User: Which surface does this nanobody cover on the phage terminase small subunit from Aureliella helgolandensis?

Target: MSNLKAKTEAKLAEPKTLDETNILSGADILTADKLRAVPVVTHEWKAGSQVYVAELTADERDELEQSWGDYKRERDEEDGIGFRAWCAAYCICDASRNRTFIGRQVEAAETIGKKRGKTASRIFNTAARINGLTKADIDELEKN

Starting binder: EVQLVESGGGLVQAGGSLRLSCVASGITGDLILMAWYRQPPGNERDWVATIYRDKTYYADSVKGRFTVSRDNAKNTLYLQMNSLEPEDTATYYCWDRLRRIWGQGTLVTVSS

The predicted pose of the binder on its target:
Amino acid sequence: MSNLKAKTEAKLAEPKTLDETNILSGADILTADKLRAVPVVTHEWKAGSQVYVAELTADERDELEQSWGDYKRERDEEDGIGFRAWCAAYCICDASRNRTFIGRQVEAAETIGKKRGKTASRIFNTAARINGLTKADIDELEKN
Amino acid sequence: EVQLVESGGGLVQAGGSLRLSCVASGITGDLILMAWYRQPPGNERDWVATIYRDKTYYADSVKGRFTVSRDNAKNTLYLQMNSLEPEDTATYYCWDRLRRIWGQGTLVTVSS
């Protein structure tokens, strides 16, 4: 066995508490995450149908929030798109986590905002849960 | 009032290139979320490309052939179209989605 293997195994020694000896290595942190696409039934929109909801990277989460801020700044006061529809439009994806409305989020959010609210809420609630959007986060994003 | 004016359309042979421009006037800020759409003769308007700040997005049919870019100093959106095909024949429109403004369109005709 090479010294590199022994060094790697030592770095992964059994953690017991949240202290400095349990800090992840730089190499561990740089390992790419496996992000989910979570199925959500949409039978109220079409019988037997579903969409997927994407688990976002940190950069995608930042883009979601920034694009919402940009939209709010420029929208007419009579425009009815809310953050829930915006978030749903951003996060809807296929089974391989390819976001469905990339580049067309505003049109998608308008359409979703006009659909049956139970289904749109199910999609949003899934997106919020898997992406760690707390009630406080949502309240802040919905503030004018 | 904000206005968008497209230019650069014309007749080109298959395999050729064109660069479309969309000049925005009357804006008070940057072009943040801009898109190109196209309407083939007798058909519905289709999404082509979007630029959001420093990120670009493309319809599958144009990936690798078309490039969207922006020059905020000139308030201008560009669409570089390479390897043009007859199926690219359409009236091309720029769209400022945040301000909800369409341009008037510029016709692109690709002959075989």
């Amino acid at each position: 066995m090479s010294n590199l293997k022994a060094k790697t195994e030592a770095k992964l020694a059994e953690p017991k508490t949240l202290d400095e000896t349990n800090i992840l290595s730089g190499a561990d942190i740089l390992t790419a995450d496996k992000l989910r696409a979570v199925p959500v039934v949409t039978h109220e929109w079409k019988a037997g149908s579903q969409v997927y909801v994407a688990e976002l990277t940190a950069d995608e989460r930042d883009e979601l929030e920034q694009s919402w801020g940009d939209y709010k700044r420029e929208r007419d006061e009579e425009d009815g798109i809310g953050f829930r529809a915006w978030c749903a439009a951003y996060c809807i994806c296929d089974a391989s986590r390819n976001r469905t409305f990339i580049g067309r989020q505003v049109e998608a959010a308008e359409t979703i905002g006009k659909k049956r609210g139970k289904t749109a809420s199910r999609i949003f609630n899934t997106a919020a849960r898997i992406n760690g959007l707390t009630k406080a986060d949502i309240d802040e994003l919905e503030k004018n | 009032e904000v206005q968008l004016v497209e230019s650069g359309g014309g007749l080109v042979q298959a395999g050729g290139s064109l660069r479309l421009s969309c000049v925005a006037s009357g804006i008070t800020g940057d072009l943040i979320l801009m898109a190109w759409y196209r309407q083939p003769p007798g058909n519905e308007r289709d999404w082509v490309a979007t630029i959001y700040r420093d990120k670009t997005y493309y319809a599958d049919s144009v990936k690798g052939r078309f490039t969207v870019s922006r020059d905020n100093a000139k308030n201008t959106l560009y669409l570089q179209m390479n390897s043009l095909e007859p199926e690219d024949t359409a009236t091309y429109y720029c769209w400022d989605r945040l301000r909800r403004i369409w341009g008037q369109g510029t016709l692109v005709t690709v002959s075989s």

Expert: It covers an acidic helical face around target Glu63 and Asp70, plus a loop and helix spanning target Ile102 to Glu110. All structures and binding effects here are computed, with no experimental test. Numbering is sequential along each chain, without an antibody scheme.

User: Binder Tyr57 hydrogen-bonds to target Glu63 and rests on Ile102 and Gly103; binder Trp95 grazes target Glu107. What does Y57N+W95Y do?

Expert: It ranks far below the start, which remains the reference. No reliable binding pose emerges, and neither substitution can be singled out.

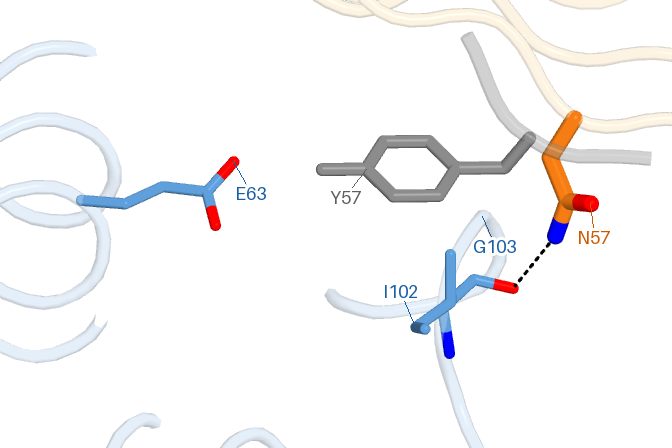
Y57N beside target Glu63, Ile102 and Gly103, with the old side chain gray, the new orange and target residues blue. Throughout, dashed lines are the polar contacts of just the one model drawn; the discussion ignores those that don't recur across predictions.

User: And L33F+K55R? Leu33 skims target Val106, and Lys55 forms a salt bridge with target Glu63.

Expert: Predicted affinity increases, making this the reference. Phe33 packs against target Val106, while Arg55 keeps the bridge and adds packing on Glu63. Both larger side chains may fill the interface better.

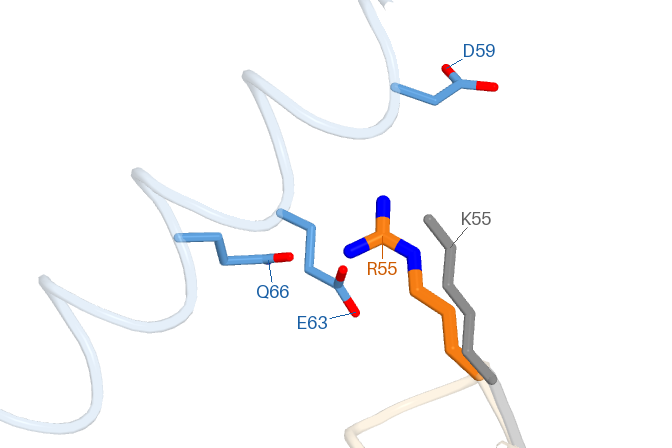
K55R beside target Asp59, Glu63 and Gln66.

User: What about F33L+L98R? Phe33 touches target Val106; Leu98 lies against target Asp70, Tyr71 and Glu74.

Expert: The design ranks far lower. Leu33 meets target Tyr71 instead, and Arg98 retains only target Glu74. Lost hydrophobic packing probably outweighs any benefit of positive charge.

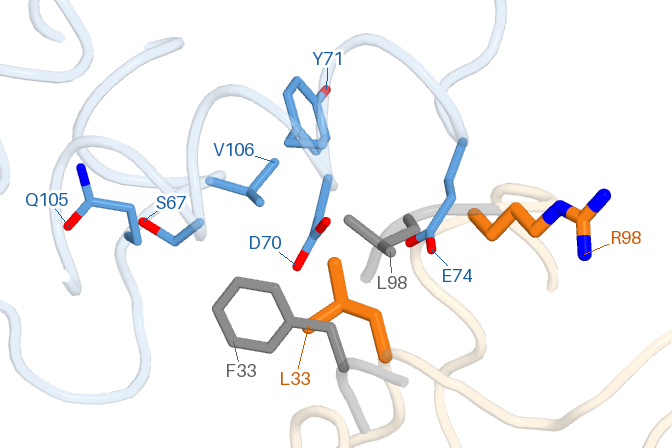
F33L+L98R amid target Asp70, Tyr71, Glu74 and Val106.

User: Consider Y52K+R55K. Tyr52 covers target Glu63, Gln66, Ser67 and Asp70, hydrogen-bonding to the last three; Arg55 pairs with target Glu63.

Expert: Predicted affinity decreases sharply, and the binder cannot be placed confidently. A flexible lysine probably replaces tyrosine's ring and hydroxyl poorly, though R55K may contribute.

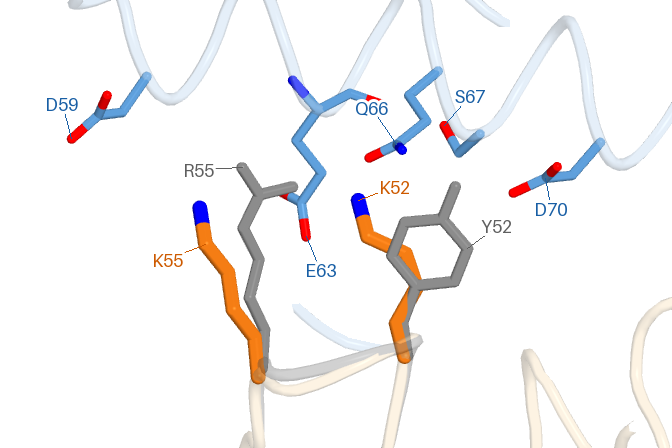
Y52K+R55K laid onto the earlier pose, near target Glu63, Ser67 and Asp70.

User: With those same contacts at stake, how does Y52S+R55I fare?

Expert: It ranks far lower, again without a dependable pose. Serine lacks tyrosine's reach and isoleucine cannot form a salt bridge; either could matter.

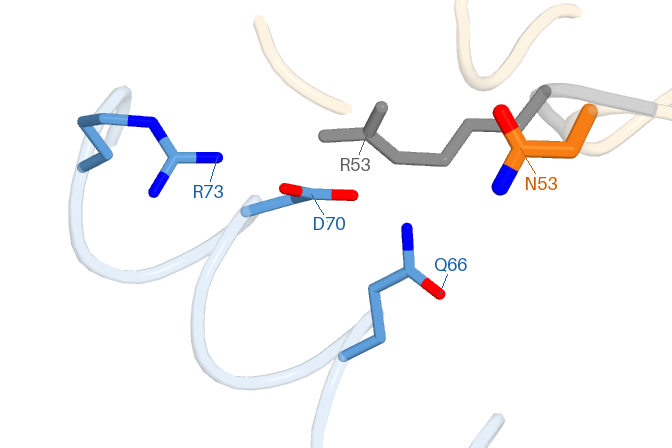
R53N beside target Gln66, Asp70 and Arg73.

User: Before leaving that loop, take R53N+R100A. Arg53 touches target Gln66 and bridges to Asp70, near the like-charged Arg73; Arg100 bridges to target Asp79 and Glu110.

Expert: Predicted affinity decreases greatly. Asn53 only brushes target Gln66, and Ala100 has no lasting contact. Removing salt bridges from two parts of an acidic surface is the likely cost, much as Y52S+R55I gives up the bridge to target Glu63.

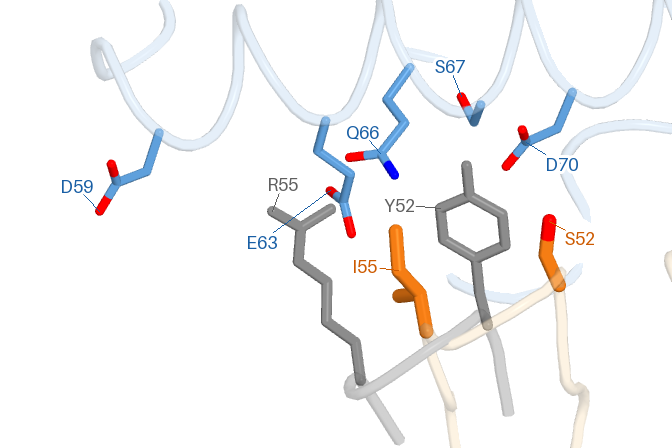
Y52S+R55I beside target Glu63, Ser67 and Asp70.

User: What follows from D30S+R97I? Asp30 has no steady partner. Arg97 bonds to the target's Gly103 backbone, touches Val106 and bridges to Glu107.

Expert: This ranks higher and becomes the reference. Ser30 stays free, while Ile97 packs against target Gly103 and Gln105, and binder Ile32 gains target Asp70. New packing may offset the lost bridge, or removing a negative charge may ease repulsion from the acidic target.

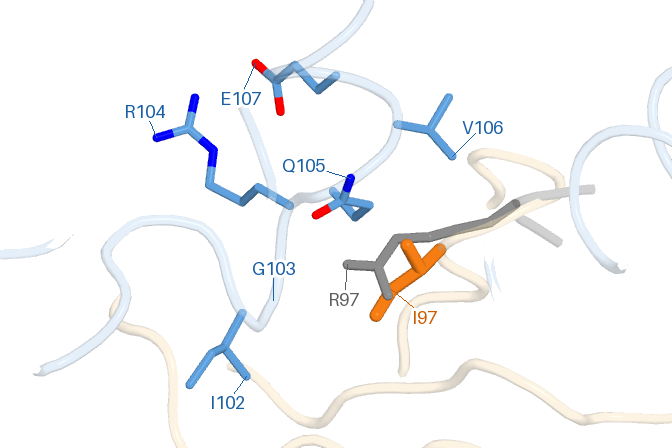
R97I beside target Gly103, Gln105, Val106 and Glu107.

User: And Y57Q+L98M? Tyr57 now hydrogen-bonds to target Glu63 and Arg99 and touches Ile102; Leu98 meets target Tyr71 and Glu74.

Expert: The ranking is essentially unchanged, so the reference stays. Gln57 keeps only target Ile102, and Met98 lies against target Asp70 and Tyr71. The contacts do not explain why losing those hydrogen bonds is tolerated.

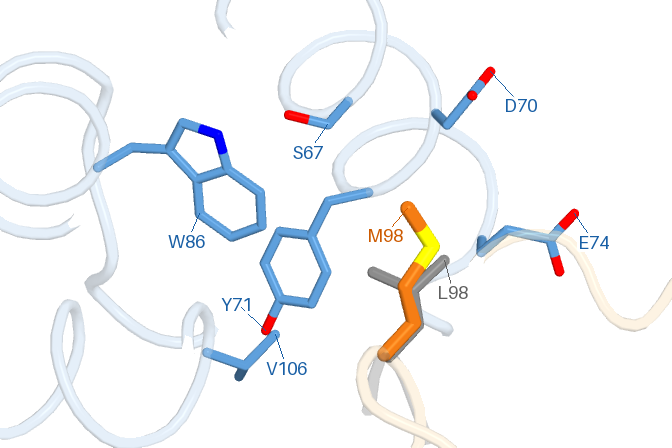
L98M near target Asp70, Tyr71 and Glu74.

User: How about Y57W+I97H, given those Tyr57 contacts and Ile97 resting on target Gly103 and Gln105?

Expert: It ranks lower. Trp57 packs against target Glu63 and Ile102 without hydrogen bonds. His97 bonds to the target's Gly103 backbone and touches Arg104 and Val106, which may not repay the missing tyrosine hydroxyl.

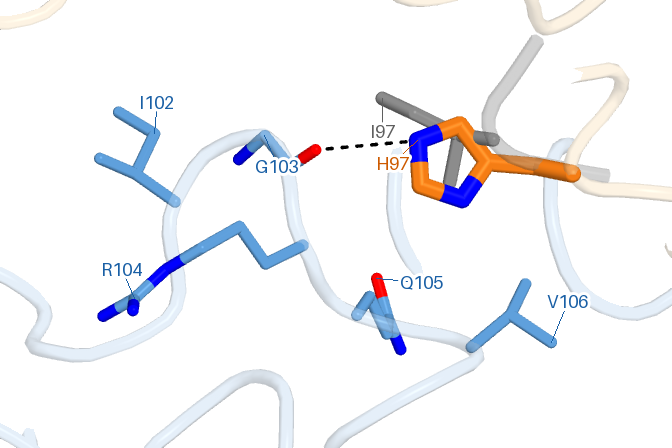
I97H beside target Gly103, Arg104, Gln105 and Val106.

User: Binder Phe33 now touches target Gln105, and binder Arg99 bridges to target Glu74. What does F33W+R99K do?

Expert: Predicted affinity increases, and both substitutions enter the reference. Trp33 spans target Ser67, Trp86, Gln105 and Val106, while Lys99 has no steady partner. The broader ring plausibly helps by joining both sides of the site, although its effect is not isolated.

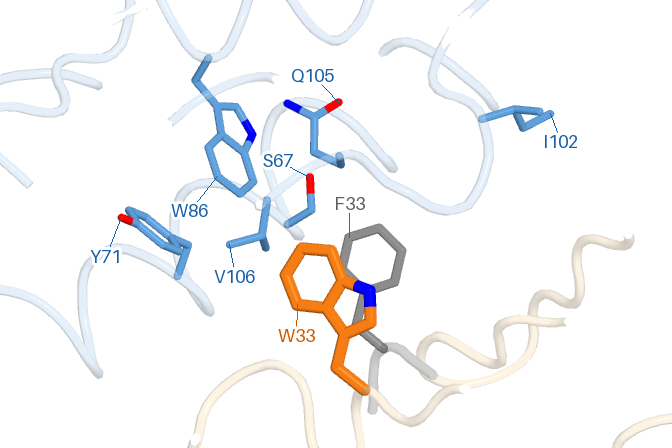
F33W amid target Ser67, Trp86, Gln105 and Val106.

User: And T50N+R55K? Thr50 sits on target Gly103 and bonds to its backbone; Arg55 bridges to target Asp59 and Glu63.

Expert: The design ranks lower. Asn50 scarcely reaches the target loop, and Lys55 merely grazes the two acids. Charge alone seems insufficient at binder position 55, where arginine offers more reach and hydrogen-bond donors.

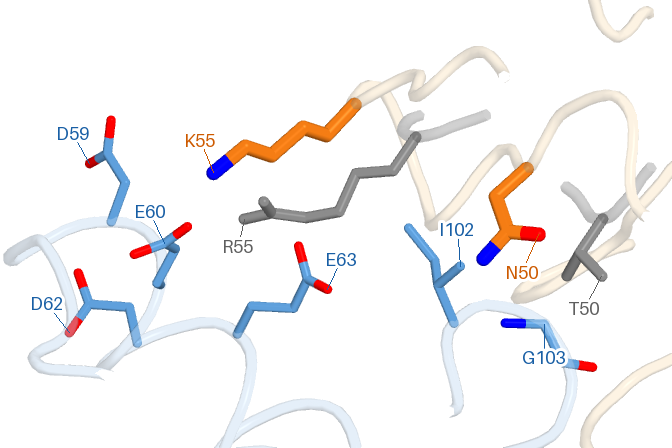
T50N+R55K near target Asp59, Glu63, Ile102 and Gly103.

User: What about R55K+I97Y? Arg55 holds those two bridges, and Ile97 now contacts target Val106.

Expert: Predicted affinity decreases. Tyr97 keeps that contact and adds hydrogen bonds to target Glu107 and the Gly103 backbone, but Lys55 loses both bridges, possibly the greater effect.

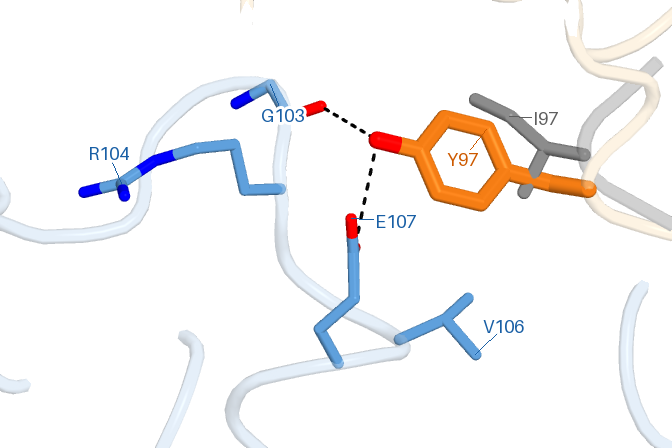
I97Y beside target Gly103, Val106 and Glu107.

User: Consider Y57H+I97L. Tyr57 bonds to target Glu63 and covers Ile102 and Gly103; Ile97 touches target Val106.

Expert: It ranks below the reference. Leu97 preserves the Val106 contact, whereas His57 retains only target Ile102, suggesting that the shorter ring is the cost.

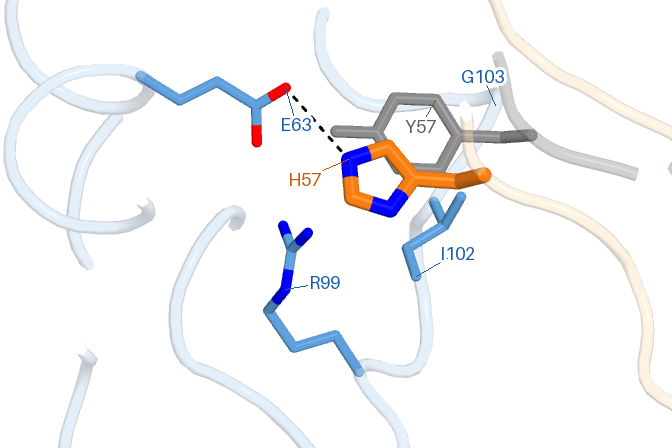
Y57H near target Glu63, Ile102 and Gly103.

User: How does Y52H+R100Y fare? Tyr52 grips the target helix from Glu63 to Asp70. Arg100 bridges to target Glu110 but lies against the like-charged Arg75.

Expert: Predicted affinity decreases. His52 keeps only target Ser67 and Asp70, while Tyr100 packs against target Arg75 and Glu110, trading the bridge for a hydrogen bond. Binder Arg55 also loses its bridge to target Glu63, so a looser hold on the helix may contribute.

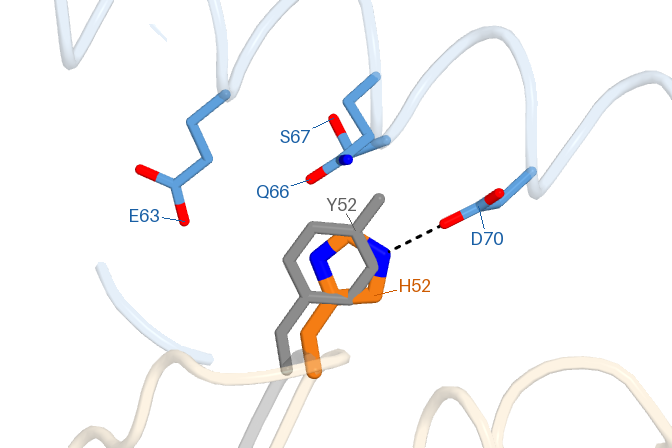
Y52H beside target Glu63, Gln66, Ser67 and Asp70.

User: And I32N+Y57Q? Ile32 rests on target Asp70; Tyr57 engages target Glu63, Ile102 and Gly103.

Expert: This ranks lower. Asn32 has no stable contact, and Gln57 bonds to target Arg99 instead. Since Y57Q is tolerated alongside L98M, losing Ile32 may matter more, though the backgrounds differ.

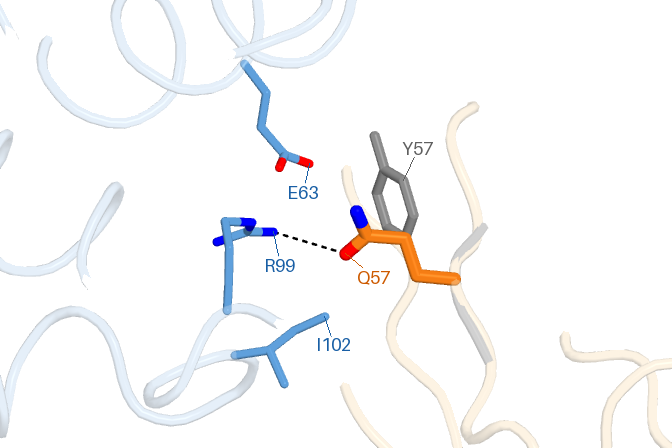
Y57Q near target Glu63, Arg99 and Ile102, with the old binder laid onto the new pose.

User: What about I97P+R100K? Ile97 touches target Val106, and Arg100 contacts target Arg75 and Glu110.

Expert: It ranks higher and becomes the reference. Pro97 keeps target Val106, and Lys100 bridges to target Glu110 without crowding Arg75. Binder Trp33 gains target Asp70 and Tyr71 while losing Gln105. Less repulsion or a stiffer binder loop could explain the gain.

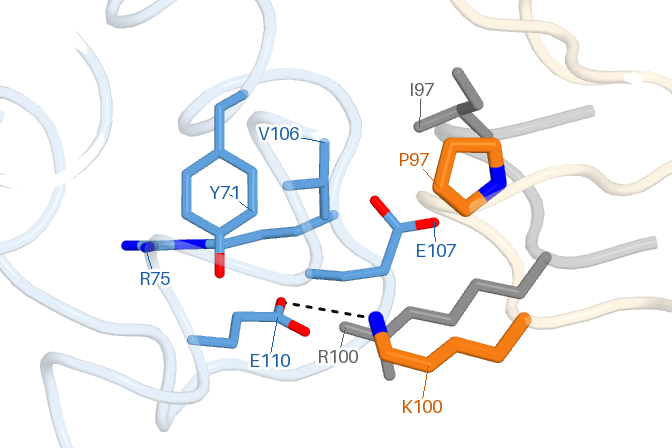
I97P+R100K near target Arg75, Val106 and Glu110.

User: And W33L+P97N? Trp33 contacts target Ser67, Asp70, Tyr71, Trp86 and Val106; Pro97 also touches Val106.

Expert: Predicted affinity decreases steeply. Asn97 still packs against target Val106, but Leu33 hardly reaches it. Losing the broad aromatic contact is the likeliest cause, perhaps compounded by added loop flexibility.

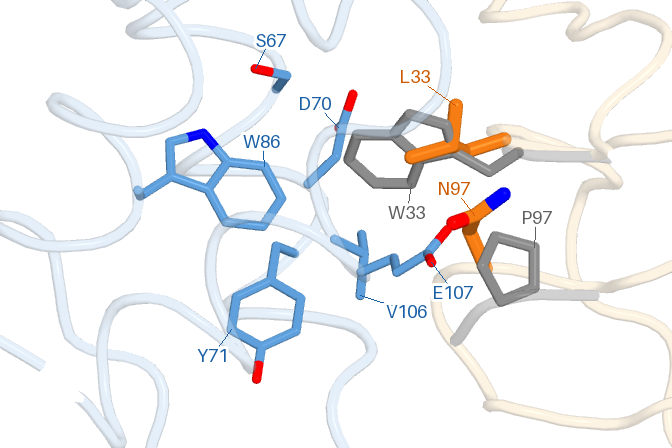
W33L+P97N amid target Ser67, Asp70, Tyr71, Trp86 and Val106.

User: Which design ranks highest overall?

Expert: The one carrying D30S+L33W+K55R+R97P+R99K+R100K relative to the start. It ranks far higher than the starting binder, with a confidently predicted interface.

Final binder: EVQLVESGGGLVQAGGSLRLSCVASGITGSLIWMAWYRQPPGNERDWVATIYRDRTYYADSVKGRFTVSRDNAKNTLYLQMNSLEPEDTATYYCWDPLKKIWGQGTLVTVSS

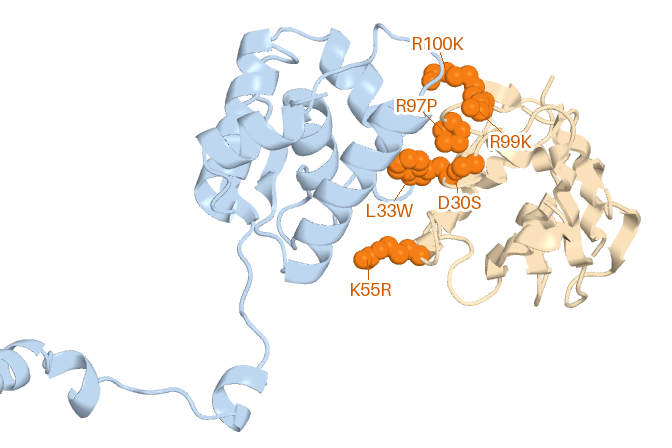
The whole final complex, with the target pale blue, the binder pale orange and side chains that differ from the start as orange spheres.

User: What does this target want from a binder?

Expert: The predictions favor aromatic packing flanked by positive charges. On the binder, that means tryptophan at 33 reaching target Tyr71, Trp86 and Val106, tyrosine at 52 along the acidic helix, and hydrophobic side chains at 32 and 98. Binder Trp47, Thr50 and Tyr57 cover the target loop around Gly103, and compact, nonpolar Pro97 suits target Val106.

They also favor binder Arg53 against target Asp70, Arg55 against target Asp59 and Glu63, and Lys100 against target Glu110. They disfavor shrinking the rings at binder positions 33 and 52, replacing Arg55, stripping the charges from 53 and 100 together, or putting arginine at 98. Because the substitutions come in pairs, each single-position preference remains an inference.